The target is an anaerobic benzoate catabolism transcriptional regulator from Haemophilus.

Target sequence, possibly a single domain: MNNVKQSAHKQRYIFAKNMRKVRRWKDISQETLALTAGVSRTYIGEVERGERAVSIDIMGKIADTLEIELFELLKEEFDKNFL

Starting antibody Fv, numbered sequentially along each chain: VH: EVQLVESGGGLIQPGGSLRLSCAASGLTLRYYFMHWVRQAPGKGLEWVSVLRTSGETNYADSVKGRFTISRNNSKNTLYLQMNSLRAEDTAIYYCARGLLHGLDSWGQGTLVTVSS VL: DIQMTQSPSSVSASVGDRVTITCRASQGIDIAFAWYQQKPGKAPQLLIYANRILQSGVPPRFSGSGSGTDFTLTITSLQPEDFASYYCQQSTYNYAYTFGGGTKVEIK

The predicted pose of the binder on its target:
């Protein structure tokens, strides 16, 4: 009966976790990523906490900004050698 | 400190081949889009090629089919294999790292001269 | 491919002057746009990435502006170390990365 958006698709949480790992590994602040991707810092924070249903276009902008392929950010078992 | 050091440039006759190397320290190459950019004497910058983290590659039309970008992850080294060289390929060749919609780290460049 | 038309090709200026360099893209560009400085005999150095964000260590007299097809690099109060060549670049995903033709800023 109740459909909780936060748990609807595992890929939201996989993307959020992997995105945060790459951002932190490359020493990029949420503010810098937001400015460079053309979104608000609040939006980036919500995405990284899995609190926002992110469009594929925005996921693409984030991947482009982080200079990593979008499919890598969507891998369930993120490449441990990457970090 | 990120450092990129190119090598392998030199004088070669038209039709010849050279392989350029870019040794990296302070970064793990495979995690970044890596580029070659060239500059003919007295001319502007010309993008040559990118190697993406996936291993996918893209080339400028002027070098497509003749140049191949690659990397050796264990040596942390980027390569540019240049075949069928022409006089117009004479340039300083730079390797550079992509980050945040910019090429934020550059090597010092290596000179390739193609002449009879 | 996205063509980048950079102007002027050169400018003579004095220390303290304001210098403006423009790039026009053949297609609209979002924020995948950068400016570089190159001194003679040296590799280029990133000045501005993502259209208007200053690279670390770049003094605030440099600024980037514009959107769509028209982009501008401004140097306020030109200093002796600013006499160099400047290049714009677009890095739009799925296109060849392209540089503008360059602008040489020379001492008057």
């Amino acid at each position: 009966m109740n459909n909780v958006k936060q748990s609807a698709h595992k890929q939201r949480y996989i993307f959020a976790k992997n995105m945060r790992k790459v951002r932190r590994w490359k020493d990029i602040s949420q503010e810098t990523l937001a400015l460079t991707a053309g979104v608000s810092r609040t939006y980036i924070g919500e995405v990284e906490r899995g609190e926002r249903a992110v469009s594929i276009d925005i996921m693409g902008k984030i991947a482009d900004t982080l200079e990593i392929e979008l499919f890598e950010l969507l891998k369930e078992e993120f490449d441990k050698n990457f970090l | 400190e990120v450092q990129l050091v190119e090598s392998g440039g030199g004088l070669i006759q038209p039709g010849g081949s050279l392989r350029l190397s870019c040794a990296a320290s302070g970064l793990t190459l495979r995690y970044y889009f890596m580029h070659w950019v060239r500059q003919a004497p007295g001319k502007g910058l010309e993008w040559v090629s990118v190697l993406r983290t996936s291993g996918e590659t893209n080339y400028a039309d002027s070098v497509k089919g003749r140049f191949t970008i690659s990397r050796n992850n264990s040596k942390n080294t980027l390569y540019l294999q240049m075949n069928s060289l022409r006089a117009e390929d004479t340039a300083i060749y730079y390797c550079a790292r992509g980050l945040l919609h910019g090429l934020d780290s550059w090597g010092q460049g290596t000179l390739v001269t193609v002449s009879s | 491919d996205i063509q980048m038309t950079q102007s002027p090709s050169s400018v003579s200026a004095s220390v303290g002057d304001r210098v403006t360099i423009t790039c026009r893209a053949s297609q609209g560009i979002d924020i995948a746009f950068a400016w570089y400085q190159q001194k003679p005999g040296k590799a280029p150095q990133l000045l501005i990435y993502a259209n208007r964000i200053l690279q670390s260590g770049v003094p605030p007299r440099f600024s980037g502006s514009g959107s769509g097809t028209d982009f501008t690099l401004t140097i306020t109060s030109l200093q002796p170390e600013d006499f160099a060549s400047y290049y714009c670049q677009q890095s739009t995903y799925n296109y060849a990365y392209t540089f503008g033709g360059g602008t040489k800023v020379e001492i008057k």

All structures and outcomes here come from computed predictions rather than measurements.

The first candidate, heavy-chain Gly98Asp/Leu100Asn, is predicted to engage the target less strongly than the starting design, which remains the baseline. Both positions lie in CDR-H3. Gly98 only grazes target Glu67, whereas Asp98 presses a like charge against it. Leu100 rests on target Ile28, Thr32 and Thr36; Asn100 keeps only Ile28 of these, though its backbone hydrogen-bonds to target Glu67. Charge repulsion and lost nonpolar packing are both plausible costs, and this pair cannot separate them.

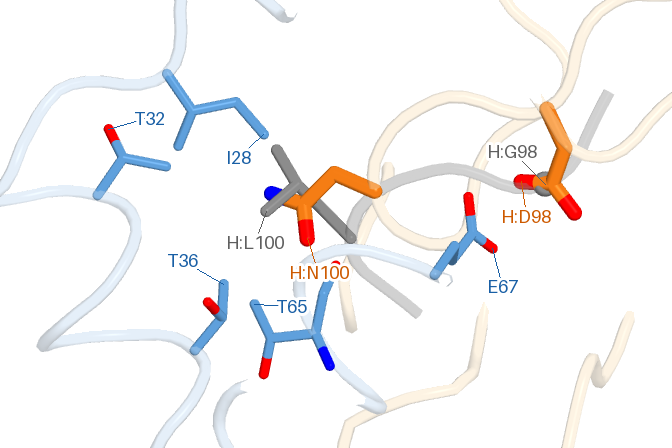
Heavy-chain Gly98Asp/Leu100Asn is shown with old side chains in gray, new ones in orange, and target Ile28, Thr32, Thr36, Thr65 and Glu67 in blue. Throughout, dashed lines are the polar contacts of just the one model drawn; some don't hold up in repeat predictions, and the text doesn't count them.

Heavy-chain Phe33Met, in CDR-H1, has a strongly unfavorable computed effect on binding. The baseline's phenyl ring lies across target Glu67, Ile68 and Glu69. Flexible methionine may fit that stretch poorly, but the variant cannot be placed reliably on the target, so no contacts are available to test the idea.

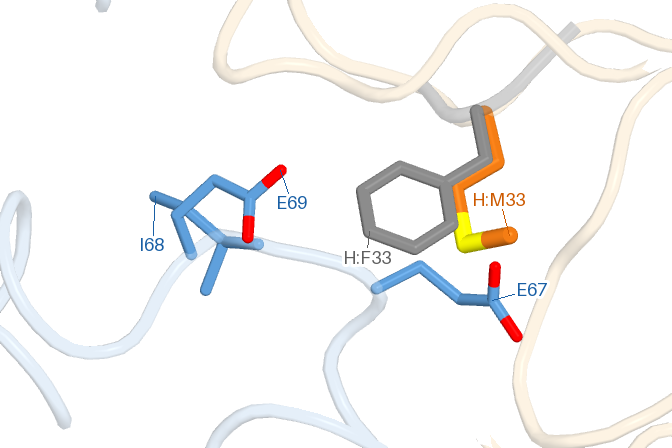
Heavy-chain Phe33Met is overlaid on the baseline pose beside target Glu67, Ile68 and Glu69.

According to the prediction, heavy-chain Thr53Asp binds worse than the baseline. This CDR-H2 threonine hydrogen-bonds to target Glu72. Aspartate touches target Ile68 but gives up that bond and brings its carboxylate close to target Glu69 and Glu72. Repulsion from this acidic patch is the likely explanation, and threonine stays.

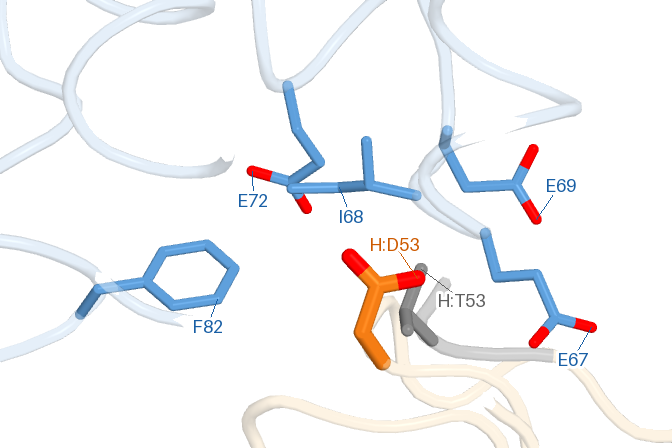
Heavy-chain Thr53Asp appears with target Glu67, Ile68, Glu69, Glu72 and Phe82.

The candidate combining heavy-chain Gly98His with light-chain Ile53Tyr is expected to engage the target about as strongly as the baseline. His98 meets target Glu67 and hydrogen-bonds to it, while Tyr53 in CDR-L2 covers target Leu35 much as isoleucine does. Meanwhile, heavy-chain Tyr32 loses contact with target Trp25, and light-chain Ile31 with target Ala37. Gains and losses may cancel, and neither mutation is kept.

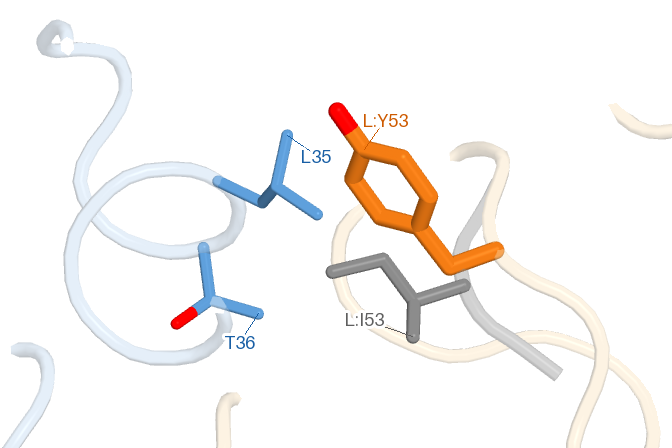
Light-chain Ile53Tyr is drawn beside target Leu35 and Thr36.

For heavy-chain Tyr31Ala, the modelled effect on binding is neutral. The CDR-H1 tyrosine leans on target Trp25 and Phe82 and hydrogen-bonds to the latter's backbone. Alanine retains the packing on target Phe82, along with a bond from its own backbone to target Lys26 that needs no particular side chain. The ring appears dispensable, although the baseline does not change.

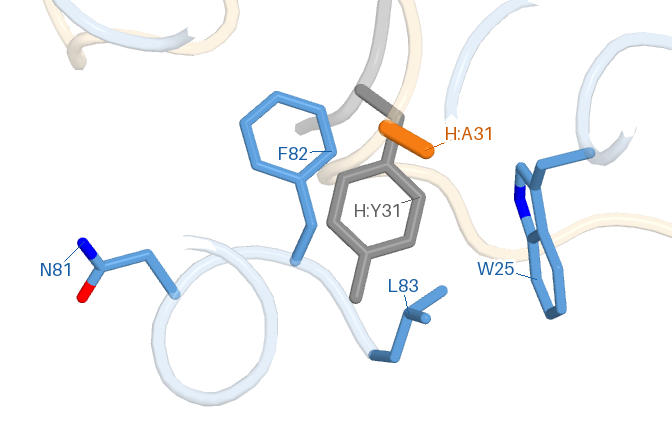
Heavy-chain Tyr31Ala is shown with target Trp25, Asn81, Phe82 and Leu83.

Heavy-chain Phe33Tyr is predicted to bind better and becomes the baseline. The ring still lies against target Glu67 and Ile68, but no longer against Glu69. A hydroxyl may suit these polar, acidic surroundings better than a bare ring edge. No new hydrogen bond appears, however, so the contacts do not explain the gain.

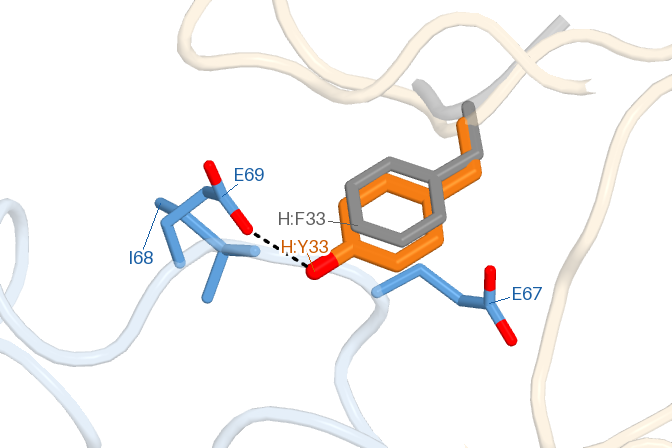
Heavy-chain Phe33Tyr appears beside target Glu67, Ile68 and Glu69.

The heavy-chain Tyr33Asn variant engages the target, as modelled, about as strongly as this new baseline. Ring packing gives way to a hydrogen bond with the backbone of target Glu67. Heavy-chain Leu100 and His101 gain bonds to target Glu67 and Asp64, respectively, while heavy-chain Thr53 loses its bond to target Glu72. Polar contacts can apparently stand in for the ring, but tyrosine is retained.

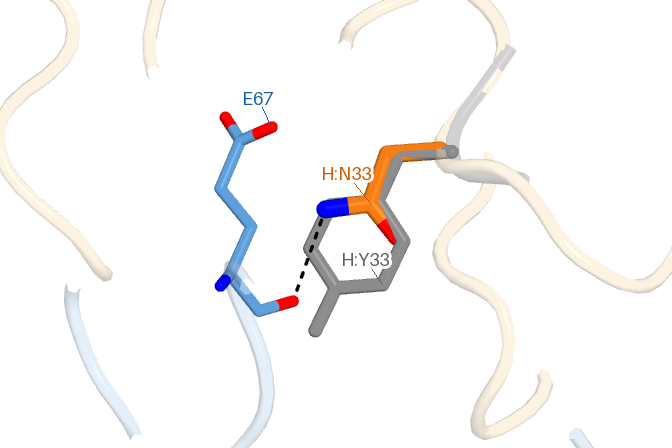
Heavy-chain Tyr33Asn is shown near target Glu67, with the earlier binder overlaid on the new pose.

The computed effect of heavy-chain Tyr33His is unfavorable for binding. The smaller ring reaches target Glu67 but not Ile68, and heavy-chain Arg52, Thr53 and Ser54 lose interactions with target Glu69 and Glu72. Histidine seems to surrender packing without the compensating bonds seen with asparagine, and it is set aside.

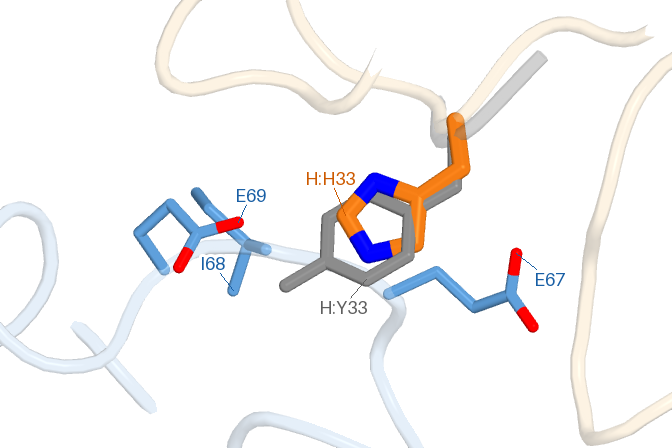
Heavy-chain Tyr33His is drawn with target Glu67, Ile68 and Glu69.

According to the prediction, heavy-chain Tyr31Arg binds better than the baseline, and it is carried forward. In the Phe33Tyr background, Tyr31 only touches target Phe82 and bonds through its backbone to target Lys26. Arginine keeps both interactions and restores the packing on target Trp25 and the hydrogen bond to the Phe82 backbone. Its long stem and hydrogen-donating tip probably suit a site offering aromatic rings beside a backbone carbonyl.

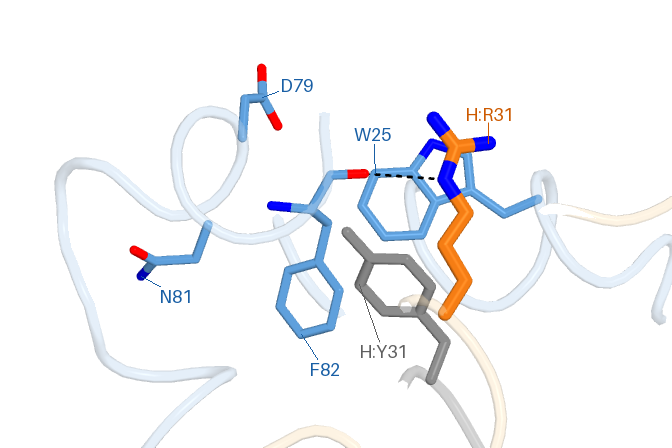
Heavy-chain Tyr31Arg appears with target Trp25, Asp79, Asn81 and Phe82.

Heavy-chain Gly102Ser together with light-chain Ala32His is predicted to engage the target more strongly, and both join the baseline. Position 102 in CDR-H3 only brushes target Glu67 before and after, and position 32 in CDR-L1 makes no lasting contact in either form. Elsewhere, heavy-chain Tyr33 gains a hydrogen bond to target Glu69, and heavy-chain His101 one to the backbone of target Asp64, while heavy-chain Thr53 loses its bond to target Glu72. The benefit may be indirect, through loop positioning, and cannot be assigned to either mutation alone.

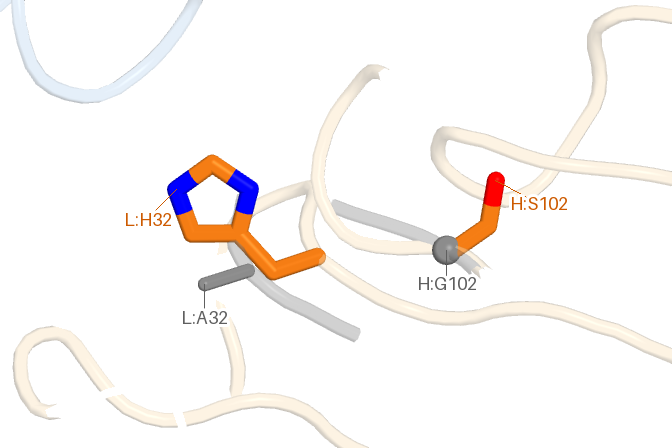
Heavy-chain Gly102Ser and light-chain Ala32His are shown with no target residue near enough to draw.

Light-chain Tyr97Ile is neutral for predicted binding and is not adopted. The CDR-L3 tyrosine scarcely reaches target Glu67, and isoleucine makes no consistent contact, so there is probably little to lose here.

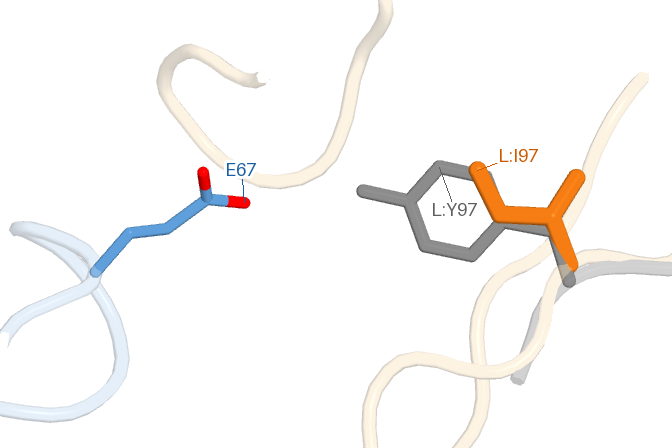
Light-chain Tyr97Ile is drawn with target Glu67.

By the prediction, heavy-chain Arg31Met/Thr53Arg binds much like the baseline, which stands. Met31 keeps the packing on target Trp25 and Phe82 and adds Leu83, but loses the hydrogen bond to the Phe82 backbone. Where Thr53 simply touches target Phe82, Arg53 contacts target Ile68, forms a salt bridge with Glu72 and bonds to the backbones of Asn81 and Phe82. One mutation may offset the other, or the added polar contacts may barely repay the cost of displacing water.

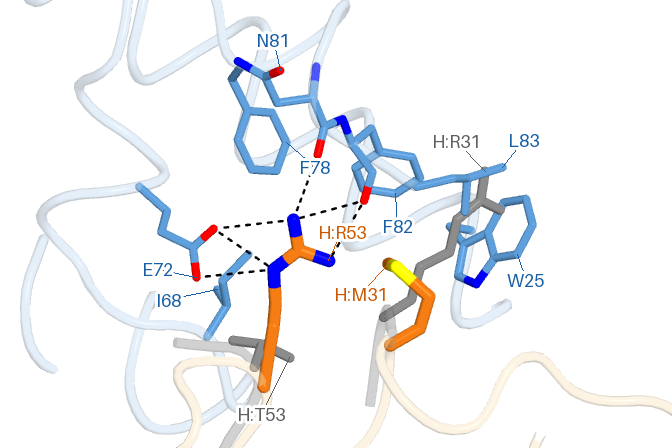
Heavy-chain Arg31Met/Thr53Arg appears among target Trp25, Ile68, Glu72, Asn81, Phe82 and Leu83.

The candidate with heavy-chain Leu100Phe and light-chain Tyr95Phe is expected to engage the target about as strongly as the baseline. Phe100 extends leucine's contacts with target Ile28 and Thr65 to Thr32 and Thr36. In CDR-L3, Phe95 still rests on target Glu67 but, lacking a hydroxyl, exchanges a hydrogen bond to the backbone of target Asp64 for packing. Broader nonpolar contact may balance lost polar bonds, and neither mutation is retained.

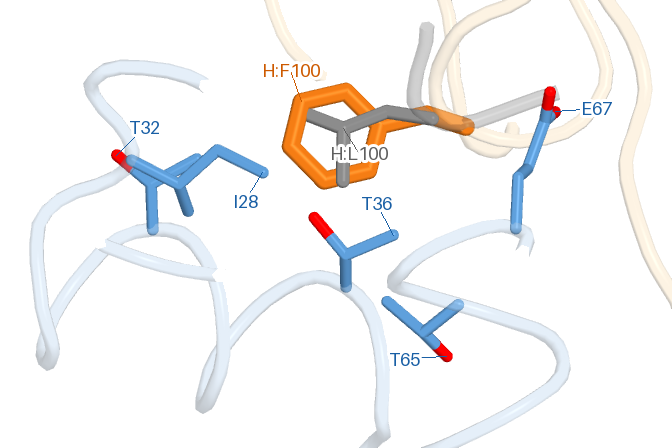
Heavy-chain Leu100Phe is shown with target Ile28, Thr32, Thr36, Thr65 and Glu67.

Light-chain Arg52Ser has a neutral computed effect on binding, leaving the baseline unchanged. Neither side chain at this CDR-L2 position holds a contact with the target, which probably explains the tolerance. Light-chain His32 picks up interactions with target Thr36, without evident benefit.

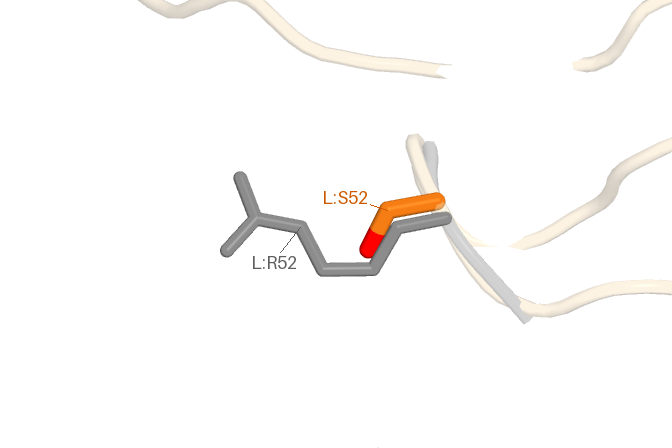
Light-chain Arg52Ser is shown with no target residue within drawing range.

Heavy-chain Thr28Ser/Ser54Ala is predicted to bind about as well as the baseline and is not kept. In CDR-H1, Ser28 loses only a glancing contact with target Phe82. In CDR-H2, Ala54 preserves serine's packing against target Glu69 and Phe71 and bonds to that glutamate through its backbone, suggesting that the serine hydroxyl is dispensable in this setting.

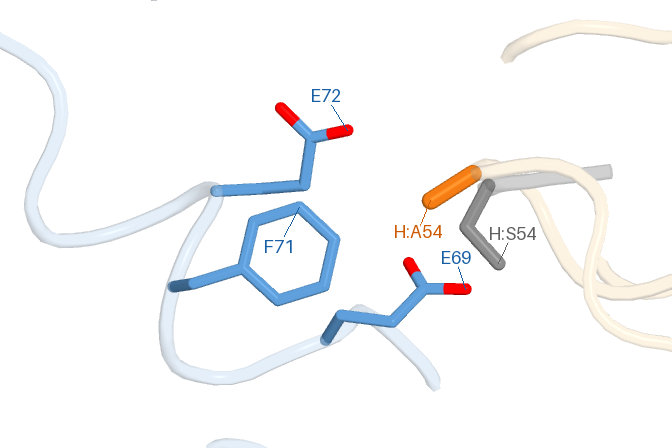
Heavy-chain Ser54Ala appears beside target Glu69, Phe71 and Glu72.

The best design overall carries heavy-chain Tyr31Arg/Phe33Tyr/Gly102Ser and light-chain Ala32His. It is predicted to bind far better than the starting antibody, with a confidently modelled interface.

Final sequence: VH: EVQLVESGGGLIQPGGSLRLSCAASGLTLRRYYMHWVRQAPGKGLEWVSVLRTSGETNYADSVKGRFTISRNNSKNTLYLQMNSLRAEDTAIYYCARGLLHSLDSWGQGTLVTVSS VL: DIQMTQSPSSVSASVGDRVTITCRASQGIDIHFAWYQQKPGKAPQLLIYANRILQSGVPPRFSGSGSGTDFTLTITSLQPEDFASYYCQQSTYNYAYTFGGGTKVEIK

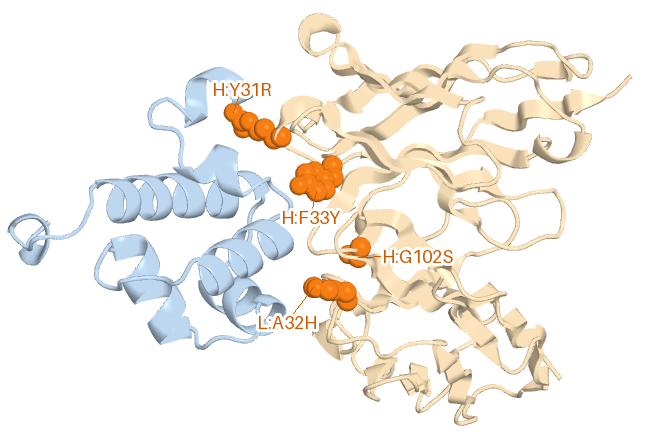
The final complex is shown with the target in pale blue, the binder in pale orange and the mutated side chains as orange spheres.

The predictions favor a binder that grips this target mainly through its heavy-chain loops. At heavy-chain position 31, arginine does best among the single mutations, combining packing on target Trp25 and Phe82 with a bond to the target backbone. At heavy-chain position 33, facing target Glu67 to Glu69, they favor tyrosine or a hydrogen-bonding asparagine over phenylalanine, and disfavor histidine and especially methionine.

Heavy-chain position 100 appears suited to a hydrophobic side chain against target Ile28, and a small residue suffices at heavy-chain position 54. Light-chain Ile53 and Tyr95 add support at target Leu35 and Asp64, respectively, and heavy-chain Ser102 with light-chain His32 is favored as a pair despite little direct contact. The predictions argue against adding negative charge near target Glu67, Glu69 and Glu72, most clearly at heavy-chain position 53 and possibly at 98.